Student: What kind of surface does this minibinder cover?

Tutor: It covers a patch of helices, strands and loops on a gamma-butyrobetaine hydroxylase-like N-terminal domain-containing protein from Burkholderiaceae, where nonpolar and aromatic side chains lie among positively charged ones. All the structures and outcomes we discuss come from computational predictions assessed at the interface, and none is measured.

Student: Here is the target sequence: MNVPDSVAIDAVSGTLSMRWPDGSAAQLPSAGLRAACLCAGCRKLKLDGLWSLSRADVKLLDARPTGYGLQLVFDDGHERGIFPWVYLERMAKGELD

And here is the starting binder, 87 residues long: GEIVKITWEFDKKIGVFFIRFYFKDGTSIEFMVVEDVKPDDYHGDPGIVVEDKNYNPLRKATKEEKERLFKIVVELLKKKKEIVKNQ

Co-folded model of the target and the binder:
């Protein structure tokens, strides 16, 4: 499990910035992260064909570490999603298959 | 609560397992599990919640519920790793 050694939110751009021990780094846009939420509610809506982005300009407010990833808090009130470290790394590399 | 059903799903795109425990009263709890997860990885996890039959969150799972269920998660992960290695 590759855990970033730094995590920050850029309040101006609304991006999640991450840096890994090997020197690699990534910035992930808030709307992309919101669309990638894995919580049971979001997964059910996507399965039912009912999921839509709350707002095109949704902003990331907070990122709260867990032992296996980050809880991401968005300004649309959505906070139940945990993003595992492996998922964040794959998104940063563009390797979601 | 009494466990009446356990479901298991691996998502290859994400690289995680979703394990859901269903209870006799119609509620359920889901764990999002990475392959090399350790017991301590779930301490204080705010995403482990009791859900109703429509997957609406009702309350946070208690520490005792998490600990009980995580022991079962570990056993299930061992069985899955054994099956994969035998293919």
């Amino acid at each position: 499990m590759n855990v970033p050694d730094s995590v920050a939110i850029d309040a101006v751009s609304g991006t999640l910035s991450m840096r890994w021990p090997d020197g690699s780094a990534a910035q992930l846009p808030s709307a992309g992260l919101r669309a990638a939420c894995l919580c049971a509610g979001c997964r059910k809506l996507k399965l039912d064909g009912l999921w839509s982005l709350s707002r095109a300009d949704v902003k990331l407010l907070d990122a709260r570490p867990t032992g296996y990833g980050l809880q991401l808090v968005f300004d649309d009130g959505h906070e139940r999603g945990i993003f595992p470290w492996v998922y964040l790394e794959r998104m940063a590399k563009g390797e979601l298959d | 609560g009494e466990i009446v059903k356990i479901t298991w799903e691996f998502d290859k795109k994400i690289g995680v397992f979703f394990i859901r425990f269903y209870f006799k009263d119609g509620t359920s709890i889901e764990f999002m599990v990475v392959e090399d997860v350790k017991p301590d990885d779930y301490h204080g996890d705010p995403g482990i919640v009791v859900e109703d039959k429509n997957y609406n969150p009702l309350r946070k799972a208690t520490k005792e519920e998490k600990e009980r269920l995580f022991k079962i998660v570990v056993e299930l992960l061992k069985k899955k790793k054994e099956i994969v290695k035998n293919q």

How do they meet?

Tutor: From the binder's strands, Met32 lies against target Leu38, Tyr68 and Pro84, while Glu30 and Glu51 form salt bridges with target Arg43 and Arg80, respectively. One binder loop sets Ile14 against target Leu38 and Tyr87, and another brings Asp41, Tyr42 and Asp45 to the target's Gly67 and Tyr68 segment. This design is our first reference, meaning the best so far, on which each step is made.

Student: What happens with the binder mutations F18Y, D41T and E51K?

Tutor: The design scores far below the reference, and the model cannot place it reliably. Originally, binder Phe18 rests on target Arg43, and Asp41 shares a backbone hydrogen bond with target Gly67. E51K puts a positive charge where an acid pairs with target Arg80, so repulsion is plausible, though the three effects cannot be separated.

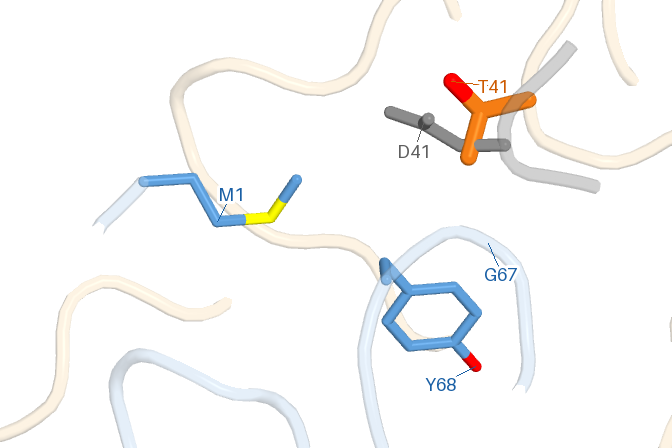
D41T near target Met1, Gly67 and Tyr68, with the old side chain in gray, the new one in orange and target residues in blue. The close-ups each come from a single predicted structure, whose polar contacts are dashed; a bond that most other predictions lack is treated as absent in the text.

Student: What about R20H, E30D and V34L, in the strands?

Tutor: Together they are predicted to be neutral, so the reference stays. His20 removes a like charge near target Arg43, Asp30 keeps the salt bridge and touches target Ala40, and position 34 trades target Pro84 for Tyr68. Binder Tyr42 loses its contact with that tyrosine, so gains and losses may cancel.

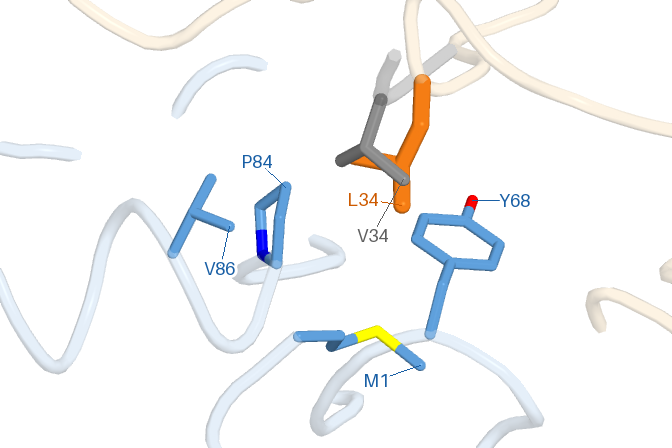
V34L with target Met1, Tyr68, Pro84 and Val86.

Student: How does V37Y fare?

Tutor: The modelled interaction gets stronger, making this the new reference. Neither side chain at this loop position touches the target steadily. Elsewhere, binder Met32 exchanges target Tyr68 for Ile82, Asp36 gains target Met1, and Pro46 loses target Ile82. The effect may be indirect; the contacts do not explain it.

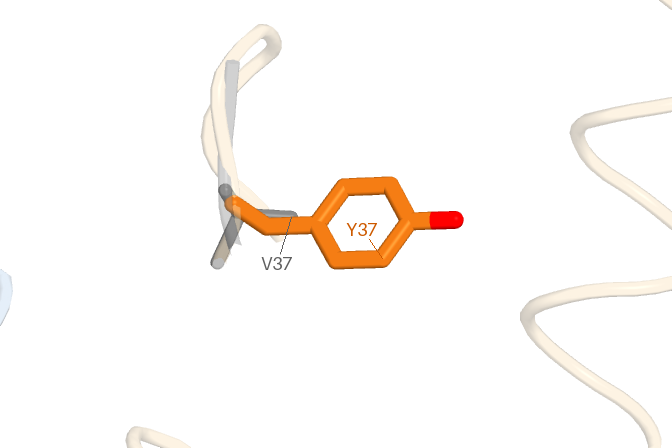
V37Y, with no target residue close enough to draw.

Student: And P46I, on that design?

Tutor: It underperforms in silico. The loop proline grazes target Thr66 and Gln71, whereas isoleucine just brushes target Ile82. Neighboring Asp45 loses both its hydrogen bond and its packing with target Tyr68. Proline restricts the backbone, which may help hold that neighbor in place.

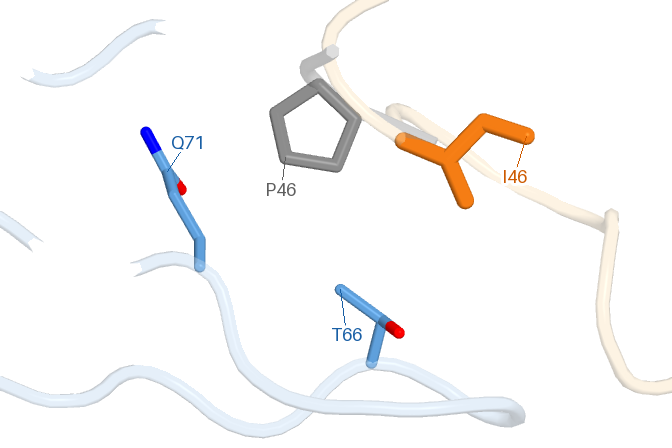
P46I beside target Thr66 and Gln71.

Student: What does G47P do next door?

Tutor: It is predicted to be deleterious. Glycine only skims target Arg80 and Ile82, while proline settles against target Gln71 and Ile82. However, binder Asp36 lets go of target Met1, and Asp41 swaps packing on target Gly67 for a backbone hydrogen bond with target Tyr68. The added contact may come at the price of a distorted loop.

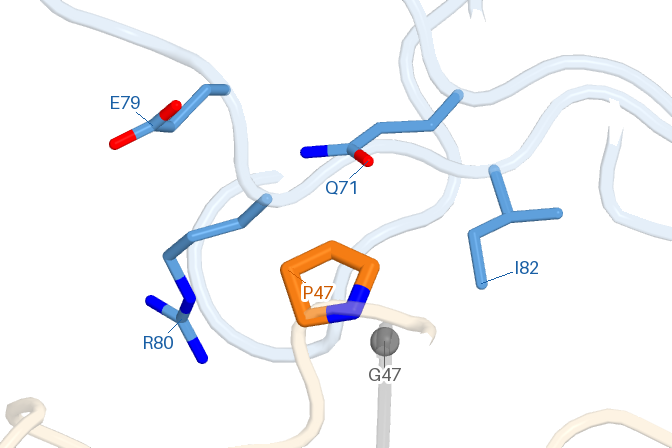
G47P among target Gln71, Glu79, Arg80 and Ile82.

Student: How about Y42K in the same loop?

Tutor: By the model, that design is less likely to bind. Tyrosine lies against target Tyr68, but lysine finds no lasting partner, and binder Asp41 slips off target Gly67. A flexible, charged chain is probably a poor substitute for a ring here.

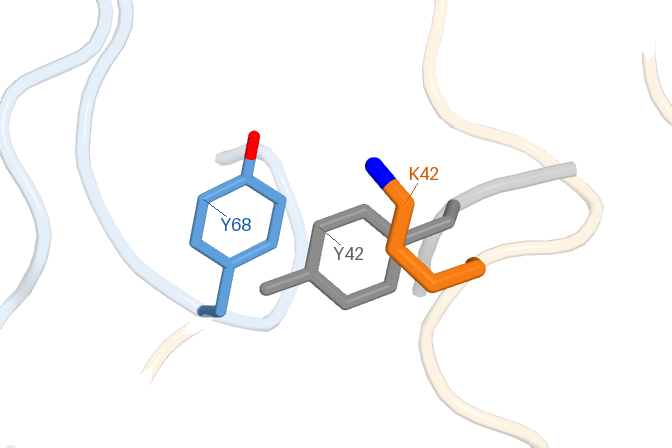
Y42K next to target Tyr68.

Student: What comes of D36E?

Tutor: It scores about level with the reference and is not kept. In this loop, aspartate hydrogen bonds to the backbone of target Met1, while the longer glutamate makes no steady contact. The salt bridge from binder Lys13 to target Asp97 also goes, suggesting that both links are dispensable.

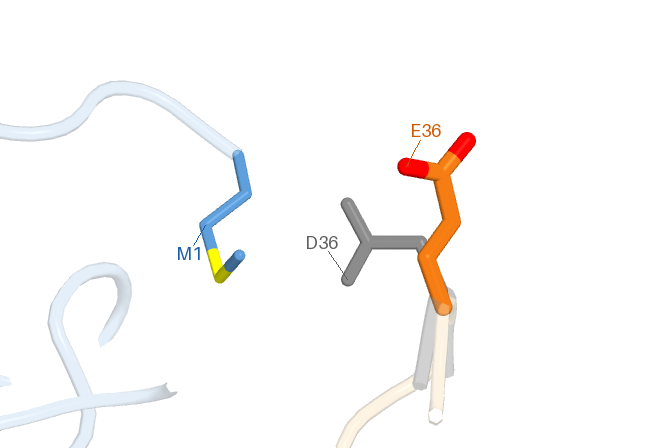
D36E near target Met1.

Student: Suppose F10Y, D36E and G47P come together?

Tutor: The modelled interaction gets weaker. Strand position 10 has no steady target contact with either ring, and Glu36 gives up target Met1. Pro47 again meets target Gln71 and Ile82, while binder Asp45 loses target Tyr68. The single mutations make G47P the likeliest cause, although F10Y is untested alone.

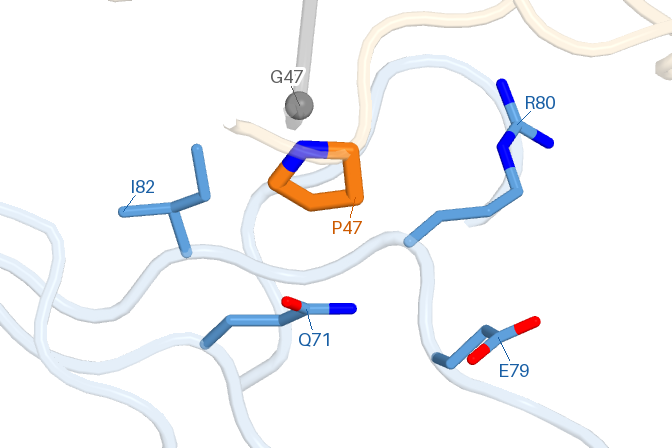
G47P and the target's Gln71, Glu79, Arg80 and Ile82.

Student: And F18Y with P46I and K80L?

Tutor: This step scores below the reference. Tyr18 keeps the contact with target Arg43, Ile46 leans on target Gln71, and the binder's helical position 80 stays out of contact. Binder Ile14 loses target Leu38, and Asp36 loses target Met1. P46I is a reasonable suspect, given its result alone.

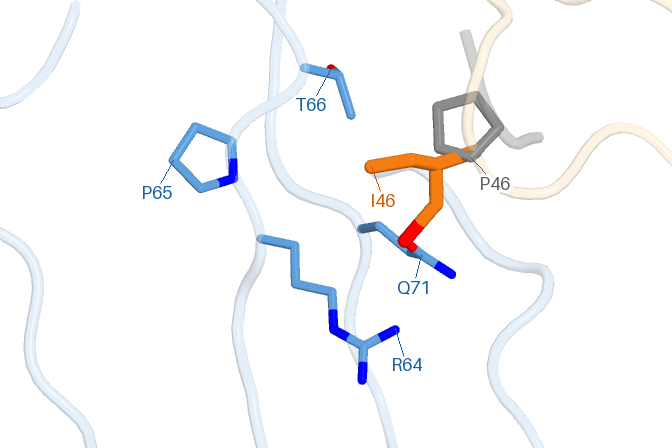
P46I with target Arg64, Pro65, Thr66 and Gln71.

Student: What about F18Y with I48V and P57V?

Tutor: That combination outperforms the reference in silico, and all three carry forward. Tyr18 rests on target Arg43 as phenylalanine does, Val57 takes over proline's contact with target Arg80, and loop position 48 has no steady partner either way. Binder Pro46 now sits against target Thr66. The loops may seat better, but no single mutation can take the credit.

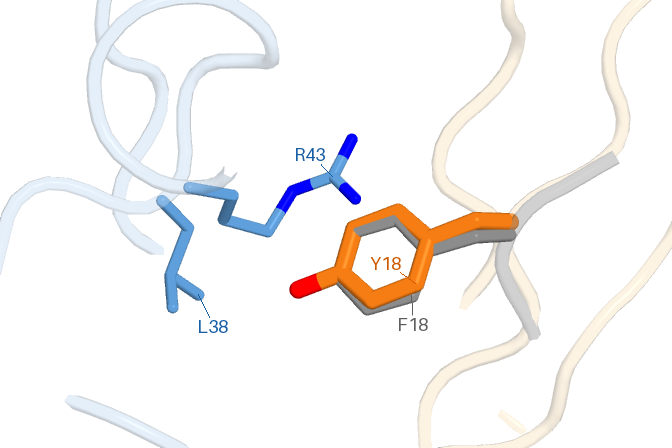
F18Y beside target Leu38 and Arg43.

Student: From there, what do E30D, D45R and Y55A do?

Tutor: They are predicted to be strongly deleterious, leaving no trustworthy bound arrangement. In the reference, Glu30 pairs with target Arg43, Asp45 hydrogen bonds to target Tyr68, and Tyr55 lies along target Lys44. Shortening one acid, reversing another's charge and removing a ring may undermine several supports at once.

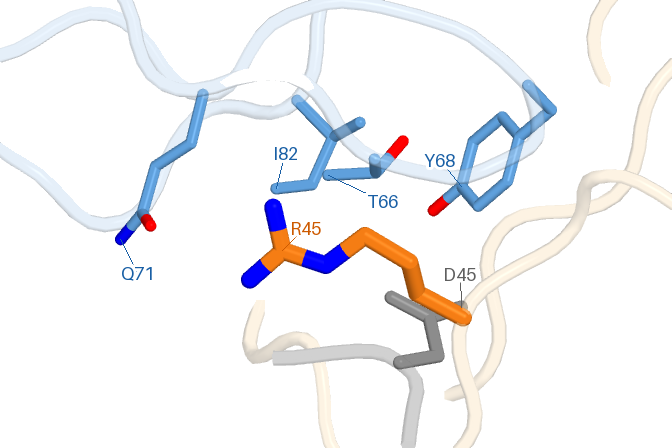
D45R laid onto the earlier design's pose, with target Thr66, Tyr68, Gln71 and Ile82.

Student: How does P46I alone behave on this reference?

Tutor: The modelled interaction gets much weaker. Proline contacts both target Thr66 and Gln71, and isoleucine keeps only the former. Binder Asp41 and Tyr42 also come away from target Gly67 and Tyr68, which again suggests that the proline organizes the surrounding loop.

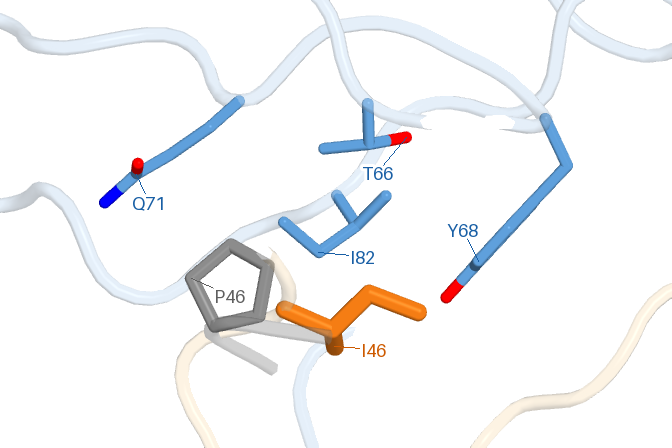
P46I among target Thr66, Tyr68, Gln71 and Ile82.

Student: What is the outcome for E9Q, I14Y and Y18L?

Tutor: The design underperforms in silico. Gln9 loses glutamate's salt bridge to target Arg43, although Leu18 still touches that arginine. Tyr14 keeps target Leu38 and Tyr87 and reaches Arg43 too, but lacks isoleucine's backbone hydrogen bond to target Arg90. Losing an acid and the position 18 ring beside target Arg43 may outweigh the additions.

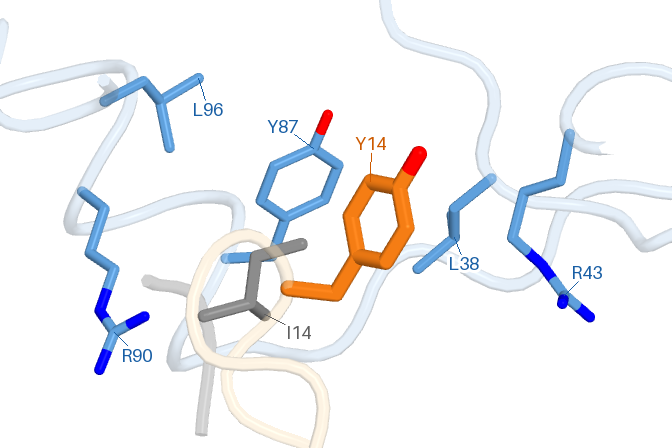
I14Y with target Leu38, Arg43, Tyr87, Arg90 and Leu96.

Student: And Y42F?

Tutor: It scores far below the reference. Only a hydroxyl is removed, yet the ring now hardly reaches target Tyr68, and binder Asp41 loses target Gly67. The hydroxyl may help position the ring or its loop, though no hydrogen bond from it to the target appears.

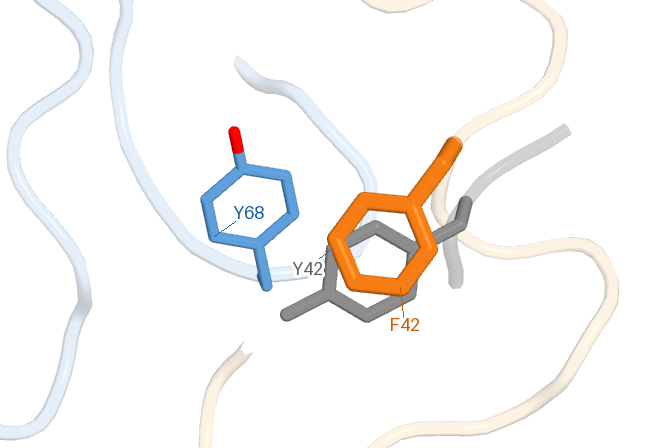
Y42F beside target Tyr68.

Student: What does Y22N do?

Tutor: It is predicted to be beneficial and joins the reference. Neither residue at this position in the second strand makes steady contact with the target, and no contacts change elsewhere, so they offer no explanation.

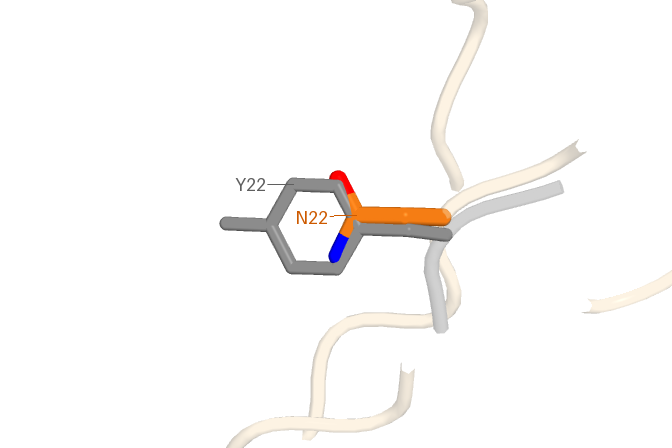
Y22N, with no target residue near enough to show.

Student: How do K13R, D41E and Y42F fare together?

Tutor: The design is much less likely to bind, by the model. Arg13 retains the backbone hydrogen bond to target Arg90. Glu41 only grazes target Gly67, where aspartate packs, and Phe42 has no stable contact with target Tyr68. Y42F could account for much of this, given its effect alone.

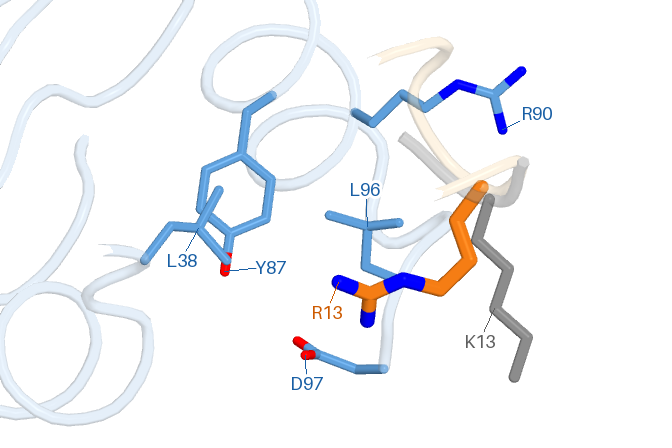
K13R near target Leu38, Tyr87, Arg90, Leu96 and Asp97.

Student: What about K13D, I14E and P46A?

Tutor: They underperform by a wide margin in silico, and the binder's placement becomes uncertain. I14E puts a charge where isoleucine covers target Leu38 and Tyr87, K13D reverses the charge beside it, and P46A removes the ring that meets target Thr66 and Gln71. Any of these could contribute.

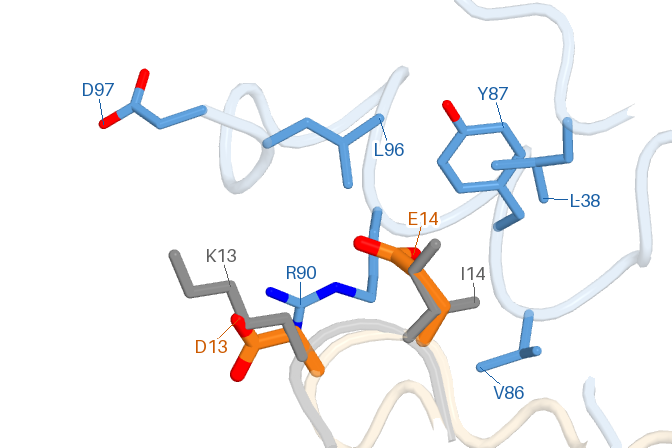
I14E and K13D with target Leu38, Val86, Tyr87, Arg90, Leu96 and Asp97.

Student: What does E30D do by itself?

Tutor: The modelled interaction weakens. The shorter acid touches target Ala40 but loses the salt bridge to target Arg43, which pairs with binder Glu9 and Asp11 instead. Binder Tyr55 and Val57 also lose contacts with target Arg80. Glutamate's reach seems useful here, though aspartate keeps the bridge in the neutral step with R20H and V34L, so context appears to matter.

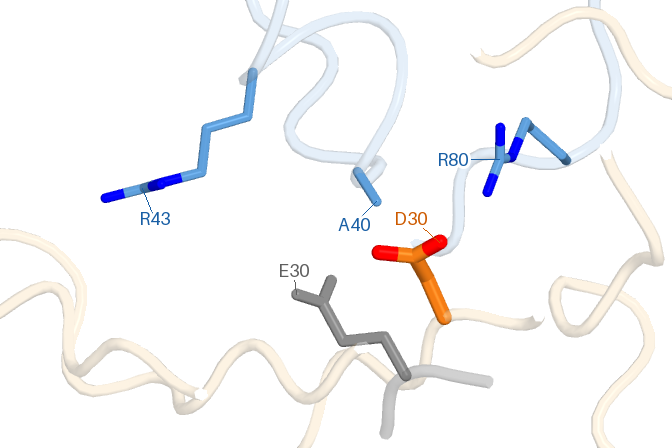
E30D with target Ala40, Arg43 and Arg80.

Student: And K13H, M32Y and Y42M?

Tutor: This step is predicted to be highly deleterious. His13 keeps the backbone hydrogen bond to target Arg90. Tyr32 gives up methionine's contact with target Pro84, but hydrogen bonds to the backbone of target Leu38 and Cys39 and touches target Ile82. Met42 loses target Tyr68, which fits the other replacements of Tyr42, although its share is not isolated.

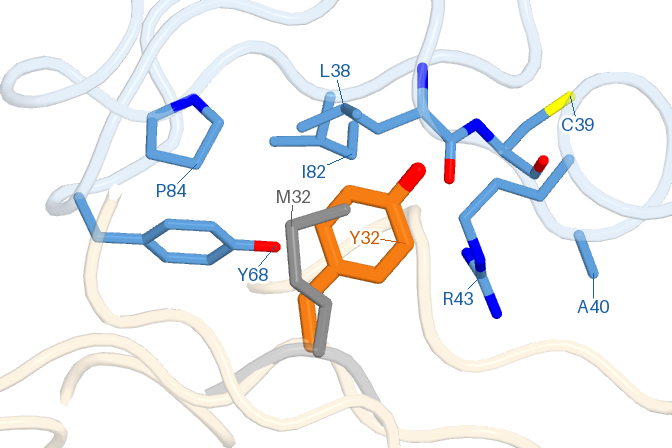
M32Y among target Leu38, Cys39, Ala40, Arg43, Tyr68, Ile82 and Pro84.

Student: Which design comes out best overall?

Tutor: The one carrying F18Y, Y22N, V37Y, I48V and P57V, which scores far above the start in the predictions. Its sequence is: GEIVKITWEFDKKIGVFYIRFNFKDGTSIEFMVVEDYKPDDYHGDPGVVVEDKNYNVLRKATKEEKERLFKIVVELLKKKKEIVKNQ

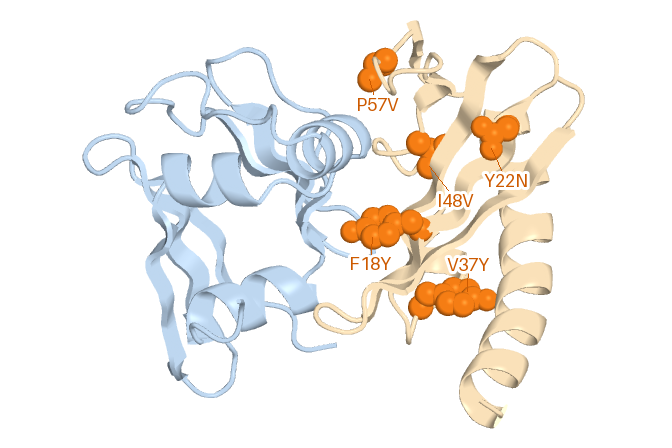
The whole final complex, with the target pale blue, the binder pale orange and side chains that differ from the start as orange spheres.

Student: So what does this target want from a binder?

Tutor: The predictions favor a loop fitted around target Tyr68, with tyrosine at binder position 42, a hydrogen-bonding aspartate at 45, proline at 46 and glycine at 47. Single mutations support the choices at 42, 46 and 47. They also support Glu30 facing target Arg43, which the favored designs flank with an aromatic ring at 18.

With less direct evidence, the predictions favor nonpolar side chains at binder positions 14, 32 and 34 over target Leu38, Pro84 and Tyr87, an acid at 51 for target Arg80, and Tyr55 against target Lys44. They disfavor replacing Tyr42, even with phenylalanine, and combinations that put positive charges at 45 or 51 or acids at 13 and 14. A new contact need not help when it displaces existing ones, and positions without steady target contact, such as 22 and 37, can still improve predicted binding.